The target was a DUF982 domain-containing protein from Rhizobium.

Target sequence: MLTHETWQEPVSLELHRIGVFRTIRSSSEALDCLVADWPAEEDQAYEDALMICRAAIEGKSDPELARDAFIVAAYEARIYMRLGYFIPDFVTLELPNAPF

Starting minibinder sequence: MKKIGKNIYEFVFEKDIKKAVPDESLYSVGVRTFTRKSVIKAREVLKQLGIKIKEVRVYPYENEKGNVVAVVIIEEKQ

All structures and effects on binding described here were computed predictions, not laboratory measurements.

The first design made the substitution L26F in the binder's first helix, where Leu26 grazed the target's Met51 and Ala55. In the presence of L26F, predicted binding was greatly diminished, and the starting sequence remained the working design. The variant could not be placed reliably on the target; the larger, rigid ring may not have fitted at this edge of the interface.

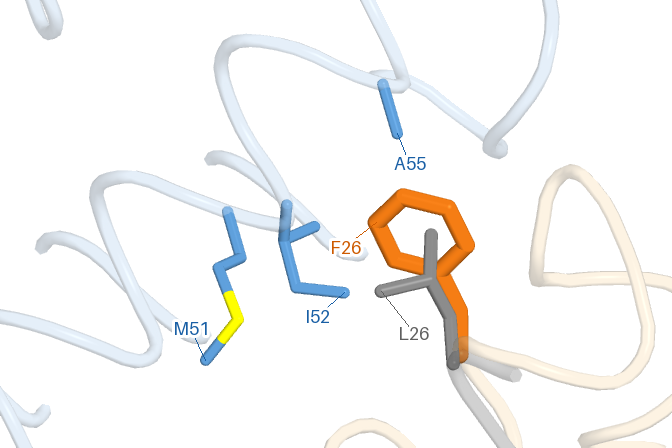
L26F overlaid on the starting pose near target Met51, Ile52 and Ala55, with the old side chain gray, the new one orange and target residues blue. Here and below, any dashes link polar atoms that lie close in one sampled model; the discussion ignores those that don't recur across predictions.

A20Q/R32K changed loop residue Ala20, whose backbone hydrogen-bonded to that of target Asp62, and helix residue Arg32, which lay against target Gln44 and formed a salt bridge with Asp48. In this binder, the pair sharply reduced predicted binding. No dependable pose emerged. Lysine keeps the charge but may not match arginine's reach, although either substitution could have been responsible.

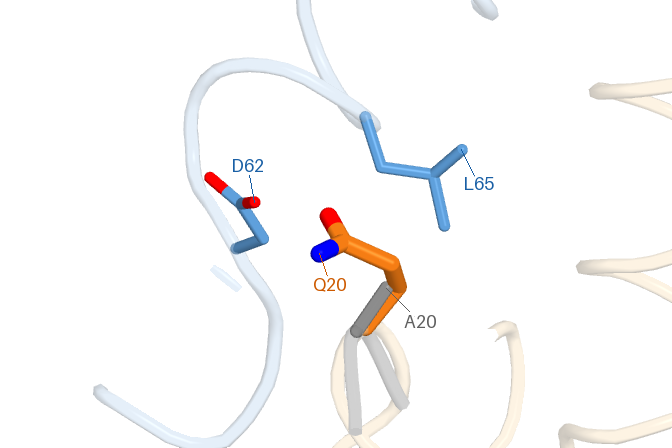
A20Q overlaid on the starting pose, beside target Asp62 and Leu65.

In K37R/E44K, both positions were on the helix. Lys37 touched target Asp68, Ile71 and Val72 and paired with the charge of Asp68, while Glu44 had no consistent partner. What happened to predicted binding was that it fell steeply. The complex was too uncertain to show whether the bulkier arginine or the charge reversal was at fault.

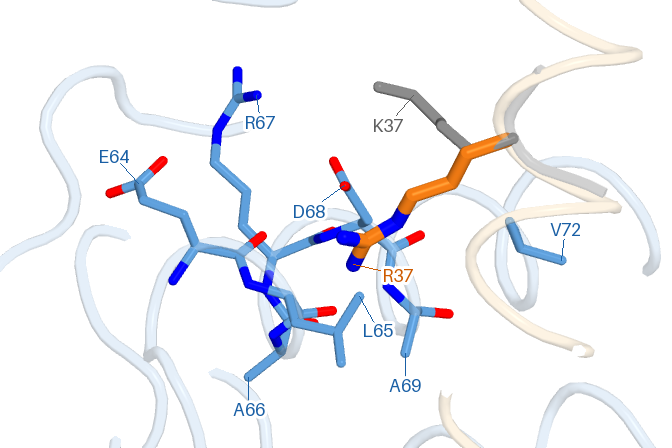
K37R overlaid on the starting pose, with target residues including Arg67, Asp68 and Val72.

V29K/R43E altered both ends of the helix's contact face: Val29 sat against target Asp48, Met51 and Ile52, and Arg43 hydrogen-bonded to target Tyr75. Against the target, this variant was predicted to perform far worse than the working design. It had no reliable pose. Placing a charge against methionine and isoleucine was plausibly costly, but V29K was not tested alone.

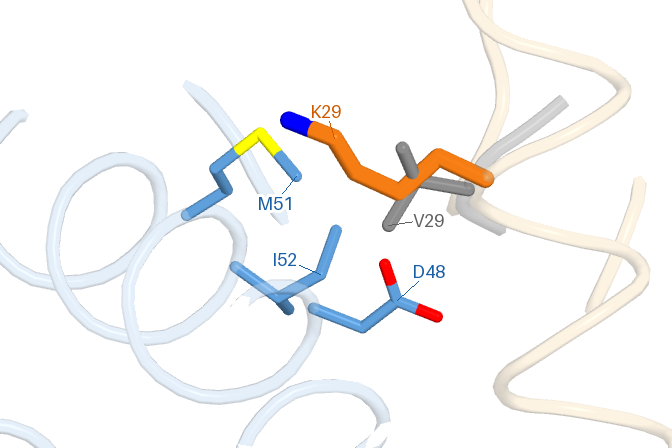
V29K overlaid on the starting pose, near target Asp48, Met51 and Ile52.

V29I/I40V changed the same Val29 together with Ile40, a helix residue resting on target Val72 and Tyr75. In the presence of V29I/I40V, modelled binding was enhanced, and this became the working design. Ile29 kept valine's partners, Val40 met target Tyr75 and Phe100, and binder Arg43 now leaned on Tyr75. Isoleucine may have filled its patch more fully, or the smaller Val40 may have let the helix settle; their effects were not separated.

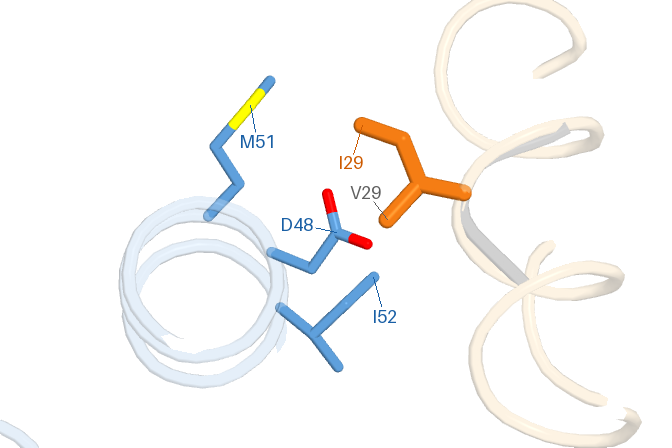
V29I in the variant's pose, with target Asp48, Met51 and Ile52.

K41M replaced helix residue Lys41, which lay against target Phe100. In this binder, K41M boosted predicted binding, and it joined V29I/I40V in the working design. The pose shifted and Met41 made no lasting contact with the target, so its own contacts did not explain the gain.

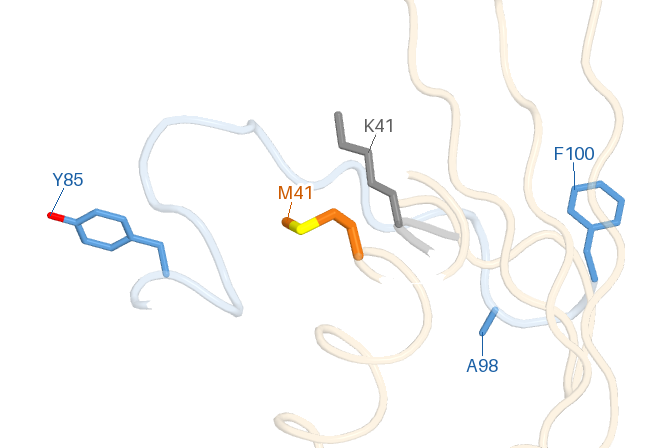
K41M with target Tyr85, Ala98 and Phe100.

K15A/M41Y changed that methionine along with Lys15, a second-strand residue that brushed target Leu65. Predicted binding went down sharply. Tyr41 reached target Phe86 and Phe90, but Ala15 had no regular partner, and binder Lys37 left both target Ile71 and the similarly charged Arg67. The new aromatic contacts may have come at the expense of the helix's seating, though the loss of Lys15 could also have mattered.

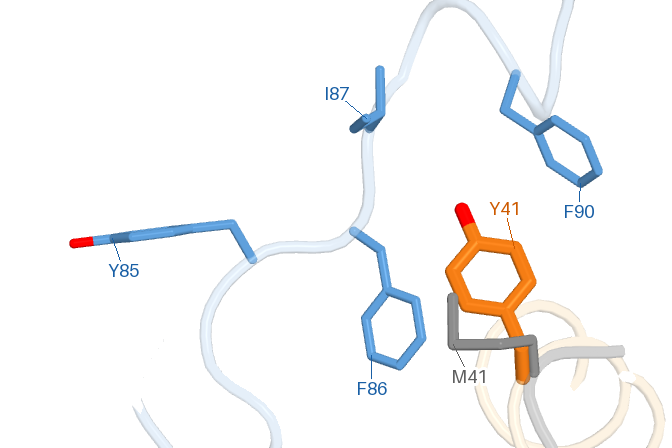
M41Y with target Tyr85, Phe86, Ile87 and Phe90.

K2L lay in the binder's first strand, where Lys2 rested against target Pro96. The K2L variant was predicted to perform far worse than the working design. Leu2 did not hold that contact, and binder Arg43 came away from target Tyr75. Lysine's long, flexible chain may have lain along the proline in a way that branched leucine could not.

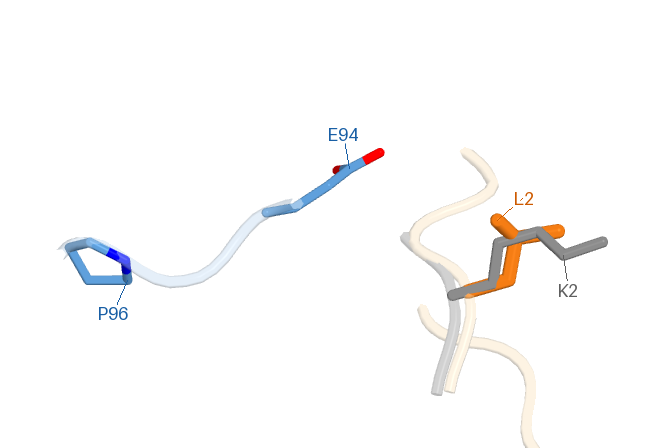
K2L with target Glu94 and Pro96.

P22W replaced a loop proline that only skimmed target Lys60. In its presence, computed binding was greatly diminished. Trp22 contacted target Gly59, Lys60 and Ser61, with a backbone hydrogen bond to Lys60, and binder Lys15 gained a salt bridge to target Asp68. However, binder Val21 lost target Ser61, and binder Arg43 lost target Tyr75. Proline's restraint on the loop may have been worth more than the added contacts.

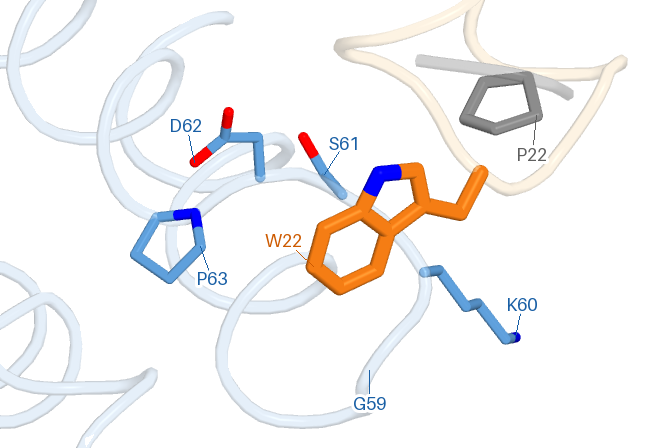
P22W with the target stretch from Gly59 to Pro63.

In the same loop, V21T replaced a valine nestled against target Ser61 and Leu65. In this binder, V21T strongly reduced predicted binding. Thr21 kept neither contact, the pose moved, and binder Arg32, Lys37 and Arg43 parted from target Gln44, Ile71 and Tyr75, respectively. Threonine has nearly valine's shape but swaps a methyl for a hydroxyl, which suggested that this site needed a nonpolar side chain.

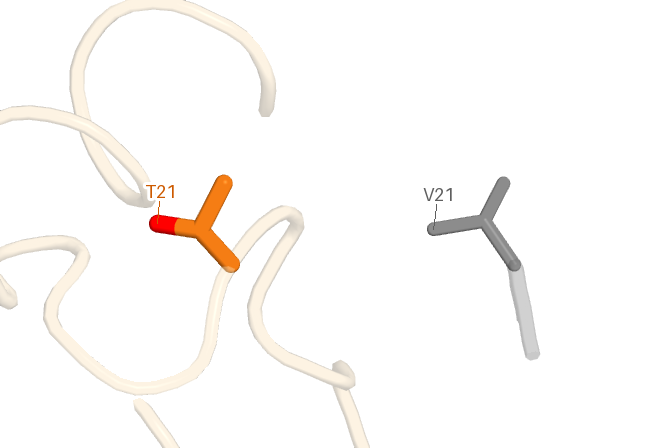
V21T in the variant's pose, with no target residue near enough to draw.

E44F replaced helix residue Glu44, which in the working design lay against target Phe86. Predicted binding stayed about where it was, and the substitution was not carried forward. Phe44 met target Tyr75 in a shifted pose, apparently trading one contact for another of similar value.

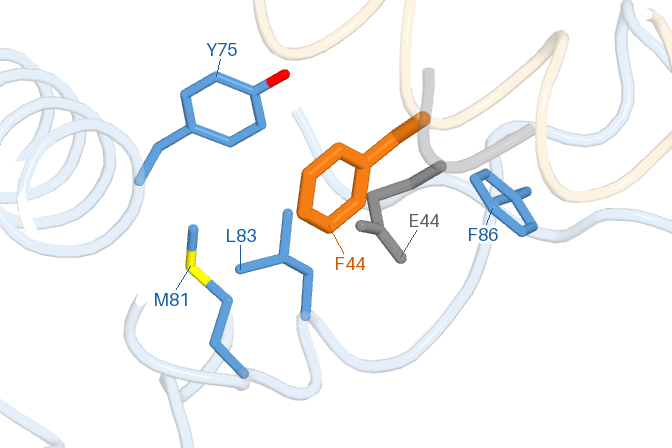
E44F with target Tyr75, Met81, Leu83 and Phe86.

L26Q returned to the helix leucine at the edge of target Met51 and Ala55. Against the target, this variant was predicted to fare much worse than the working design. It could not be positioned with confidence. With both an aromatic and a polar replacement disfavored, leucine's size and hydrophobicity seemed to matter, perhaps for the binder's own fold.

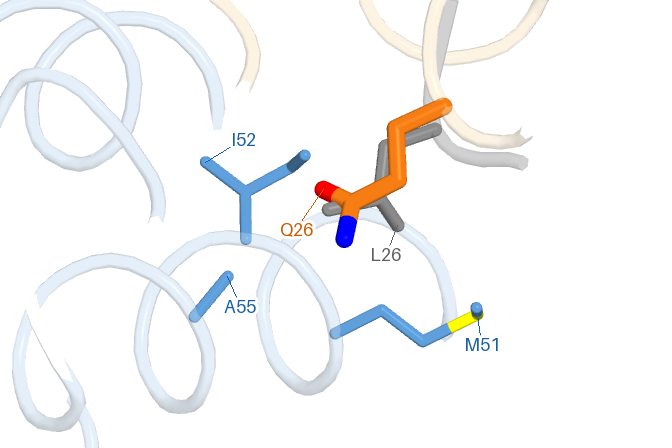
L26Q overlaid on the working design's pose, near target Met51, Ile52 and Ala55.

I8L/M41Y changed Ile8 in the second strand and Met41 in the helix, neither in regular contact with the target. In the presence of both, predicted binding was much diminished. The binder adopted a different pose, with Leu8 on target Asp68, Ile71 and Val72. Tyr41 hydrogen-bonded to the backbone of target Pro96 and touched Pro96, Ala98, Pro99 and Phe100. Leu8 thus occupied a surface previously used by the helix, presumably a poorer arrangement.

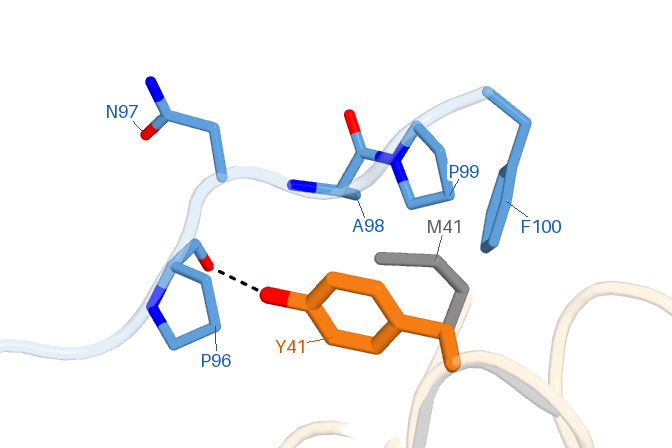
M41Y in the variant's pose, with the target stretch from Pro96 to Phe100.

I29M/R43L replaced helix residues Ile29, seated on target Asp48, Met51 and Ile52, and Arg43, which leaned on target Tyr75. In this binder, the pair reduced predicted binding. Both new side chains kept those partners, and binder Thr33 added target Ile52 as the pose shifted. The contacts offered no clear explanation for the decline.

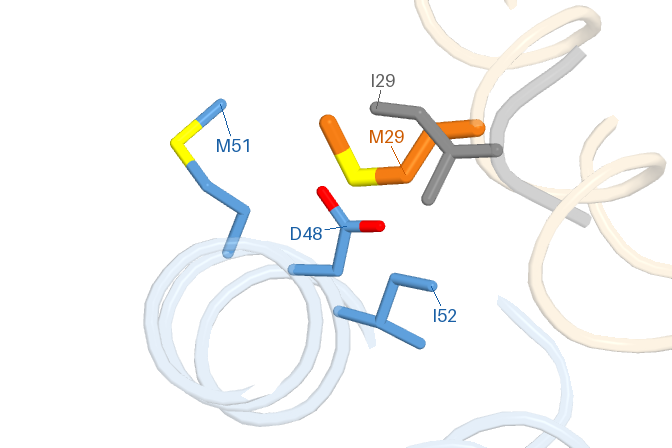
I29M with target Asp48, Met51 and Ile52.

P22S/Q48R changed the loop proline near target Lys60 and helix residue Gln48, which lightly touched target Phe86 and Ile87. What happened to computed binding was that it dropped steeply. Neither new residue engaged the target, and in the shifted pose binder Val21, Arg32 and Thr33 lost target Ser61, Gln44 and Leu65, respectively. A loop loosened by losing proline would fit both this result and P22W, though Q48R may have contributed.

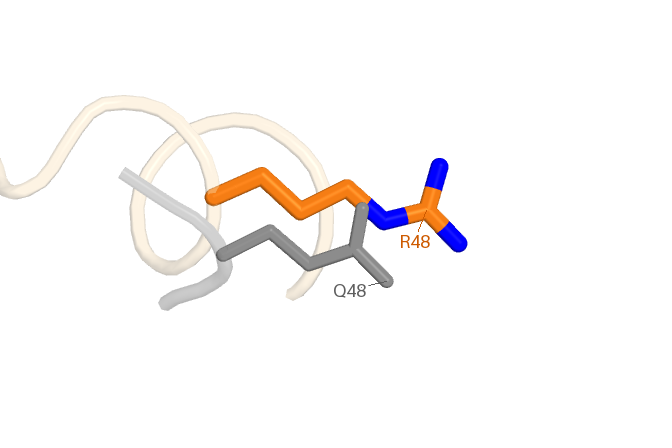
Q48R in the variant's pose, with no target residue within drawing range.

T33Y sat in the middle of the helix's contact face, where Thr33 fitted against target Leu65, Asp68 and Ala69. The T33Y variant was predicted to perform far worse than the working design. No trustworthy pose was found, probably because a tyrosine ring needed more room than the closely apposed helices allowed.

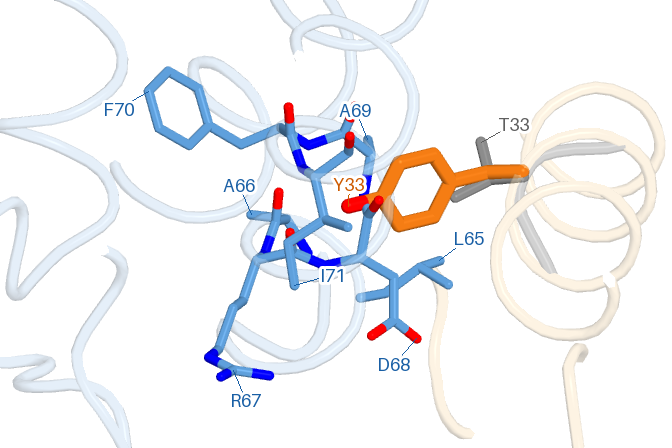
T33Y overlaid on the working design's pose, with target residues including Leu65, Asp68 and Ala69.

K6L/P22Y changed two loop residues with glancing contacts, Lys6 near target Phe100 and Pro22 near target Lys60. In the presence of K6L/P22Y, modelled binding was greatly diminished. The binder's placement was uncertain. The result again fitted a structural role for Pro22, without excluding a cost from K6L.

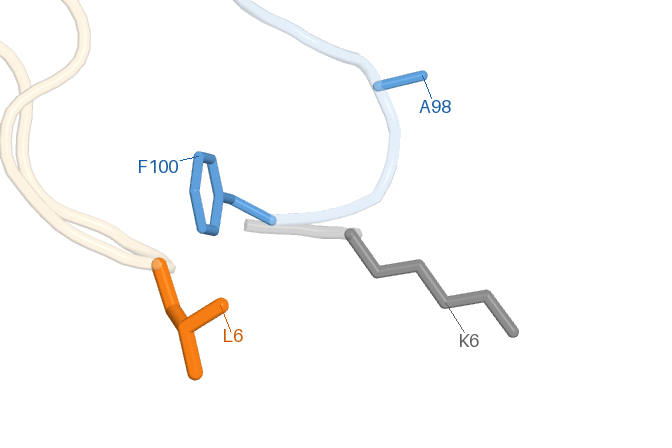
K6L overlaid on the working design's pose, near target Ala98 and Phe100.

M1W replaced the binder's N-terminal residue, whose backbone hydrogen-bonded to that of target Glu94. In this binder, M1W sharply reduced predicted binding. Trp1 had no persistent contact, and the pose shifted, bringing binder Glu44 against target Tyr75. The bulky indole may have kept the backbones from lining up.

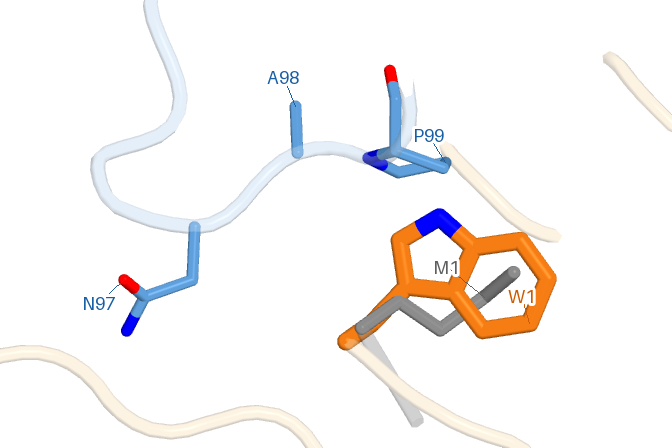
M1W in the variant's pose, with target Asn97, Ala98 and Pro99.

I4V/R32T changed Ile4, a first-strand residue without a regular target partner, and Arg32, the helix residue engaging target Gln44 and Asp48. Predicted binding went down. Neither Val4 nor Thr32 held a target contact, and binder Lys37 lost target Ile71, although binder Leu26 settled against target Met51. Loss of the Asp48 salt bridge was the likeliest cause, but I4V could not be ruled out.

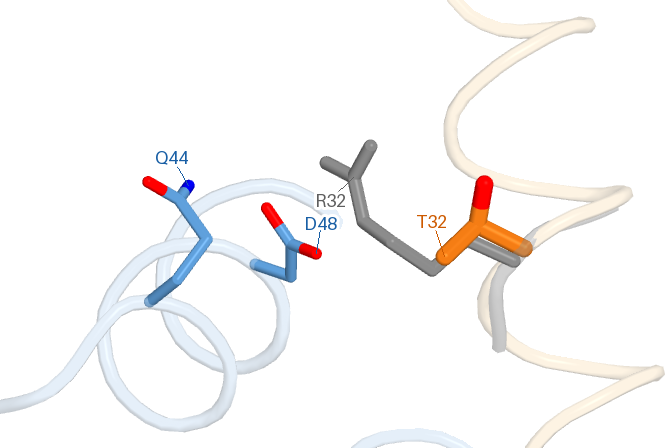
R32T with target Gln44 and Asp48.

The best design overall carried V29I/I40V/K41M, had a confidently modelled interface, and was predicted to bind better than the start.

Final sequence: MKKIGKNIYEFVFEKDIKKAVPDESLYSIGVRTFTRKSVVMAREVLKQLGIKIKEVRVYPYENEKGNVVAVVIIEEKQ

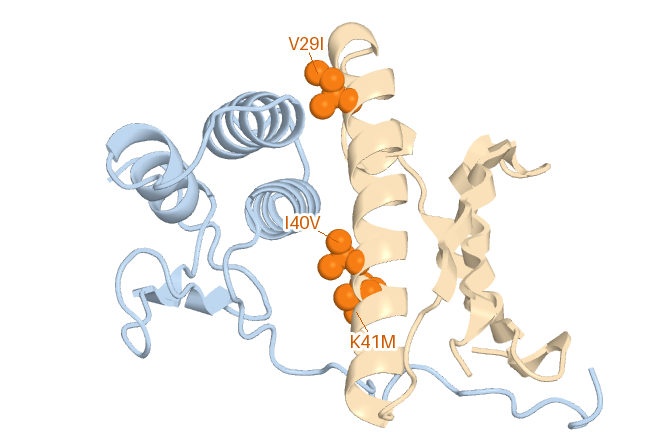
The whole final complex, with the target pale blue, the binder pale orange and the V29I/I40V/K41M side chains as orange spheres.

For this target, the predictions favored a binder helix with compact side chains at its closest contacts: Ile29 on target Met51 and Ile52, Thr33 against target Leu65, Asp68 and Ala69, and Val40 on target Tyr75. Long basic residues surrounded them. Binder Arg32 and Lys37 formed salt bridges with target Asp48 and Asp68, while binder Arg36 and Arg43 lay on target Val72 and Tyr75. Methionine was preferred to lysine at binder position 41 despite having no steady contact, and position 44 accepted glutamate or phenylalanine.

Outside the helix, the predictions favored nonpolar Val21 against target Ser61 and Leu65, Lys2 along target Pro96, and backbone hydrogen bonds from binder Met1 and Ala20 to target Glu94 and Asp62. They disfavored large aromatics at binder positions 1, 22, 26 and 33 and polar replacements at 21 and 26. Designs that replaced Arg32, Lys37 or Arg43, or introduced Tyr41, also fared worse, though always alongside another substitution. Leu26 and Pro22 were best retained despite their slight contacts, and new contacts were no assurance of stronger predicted binding when existing ones were lost.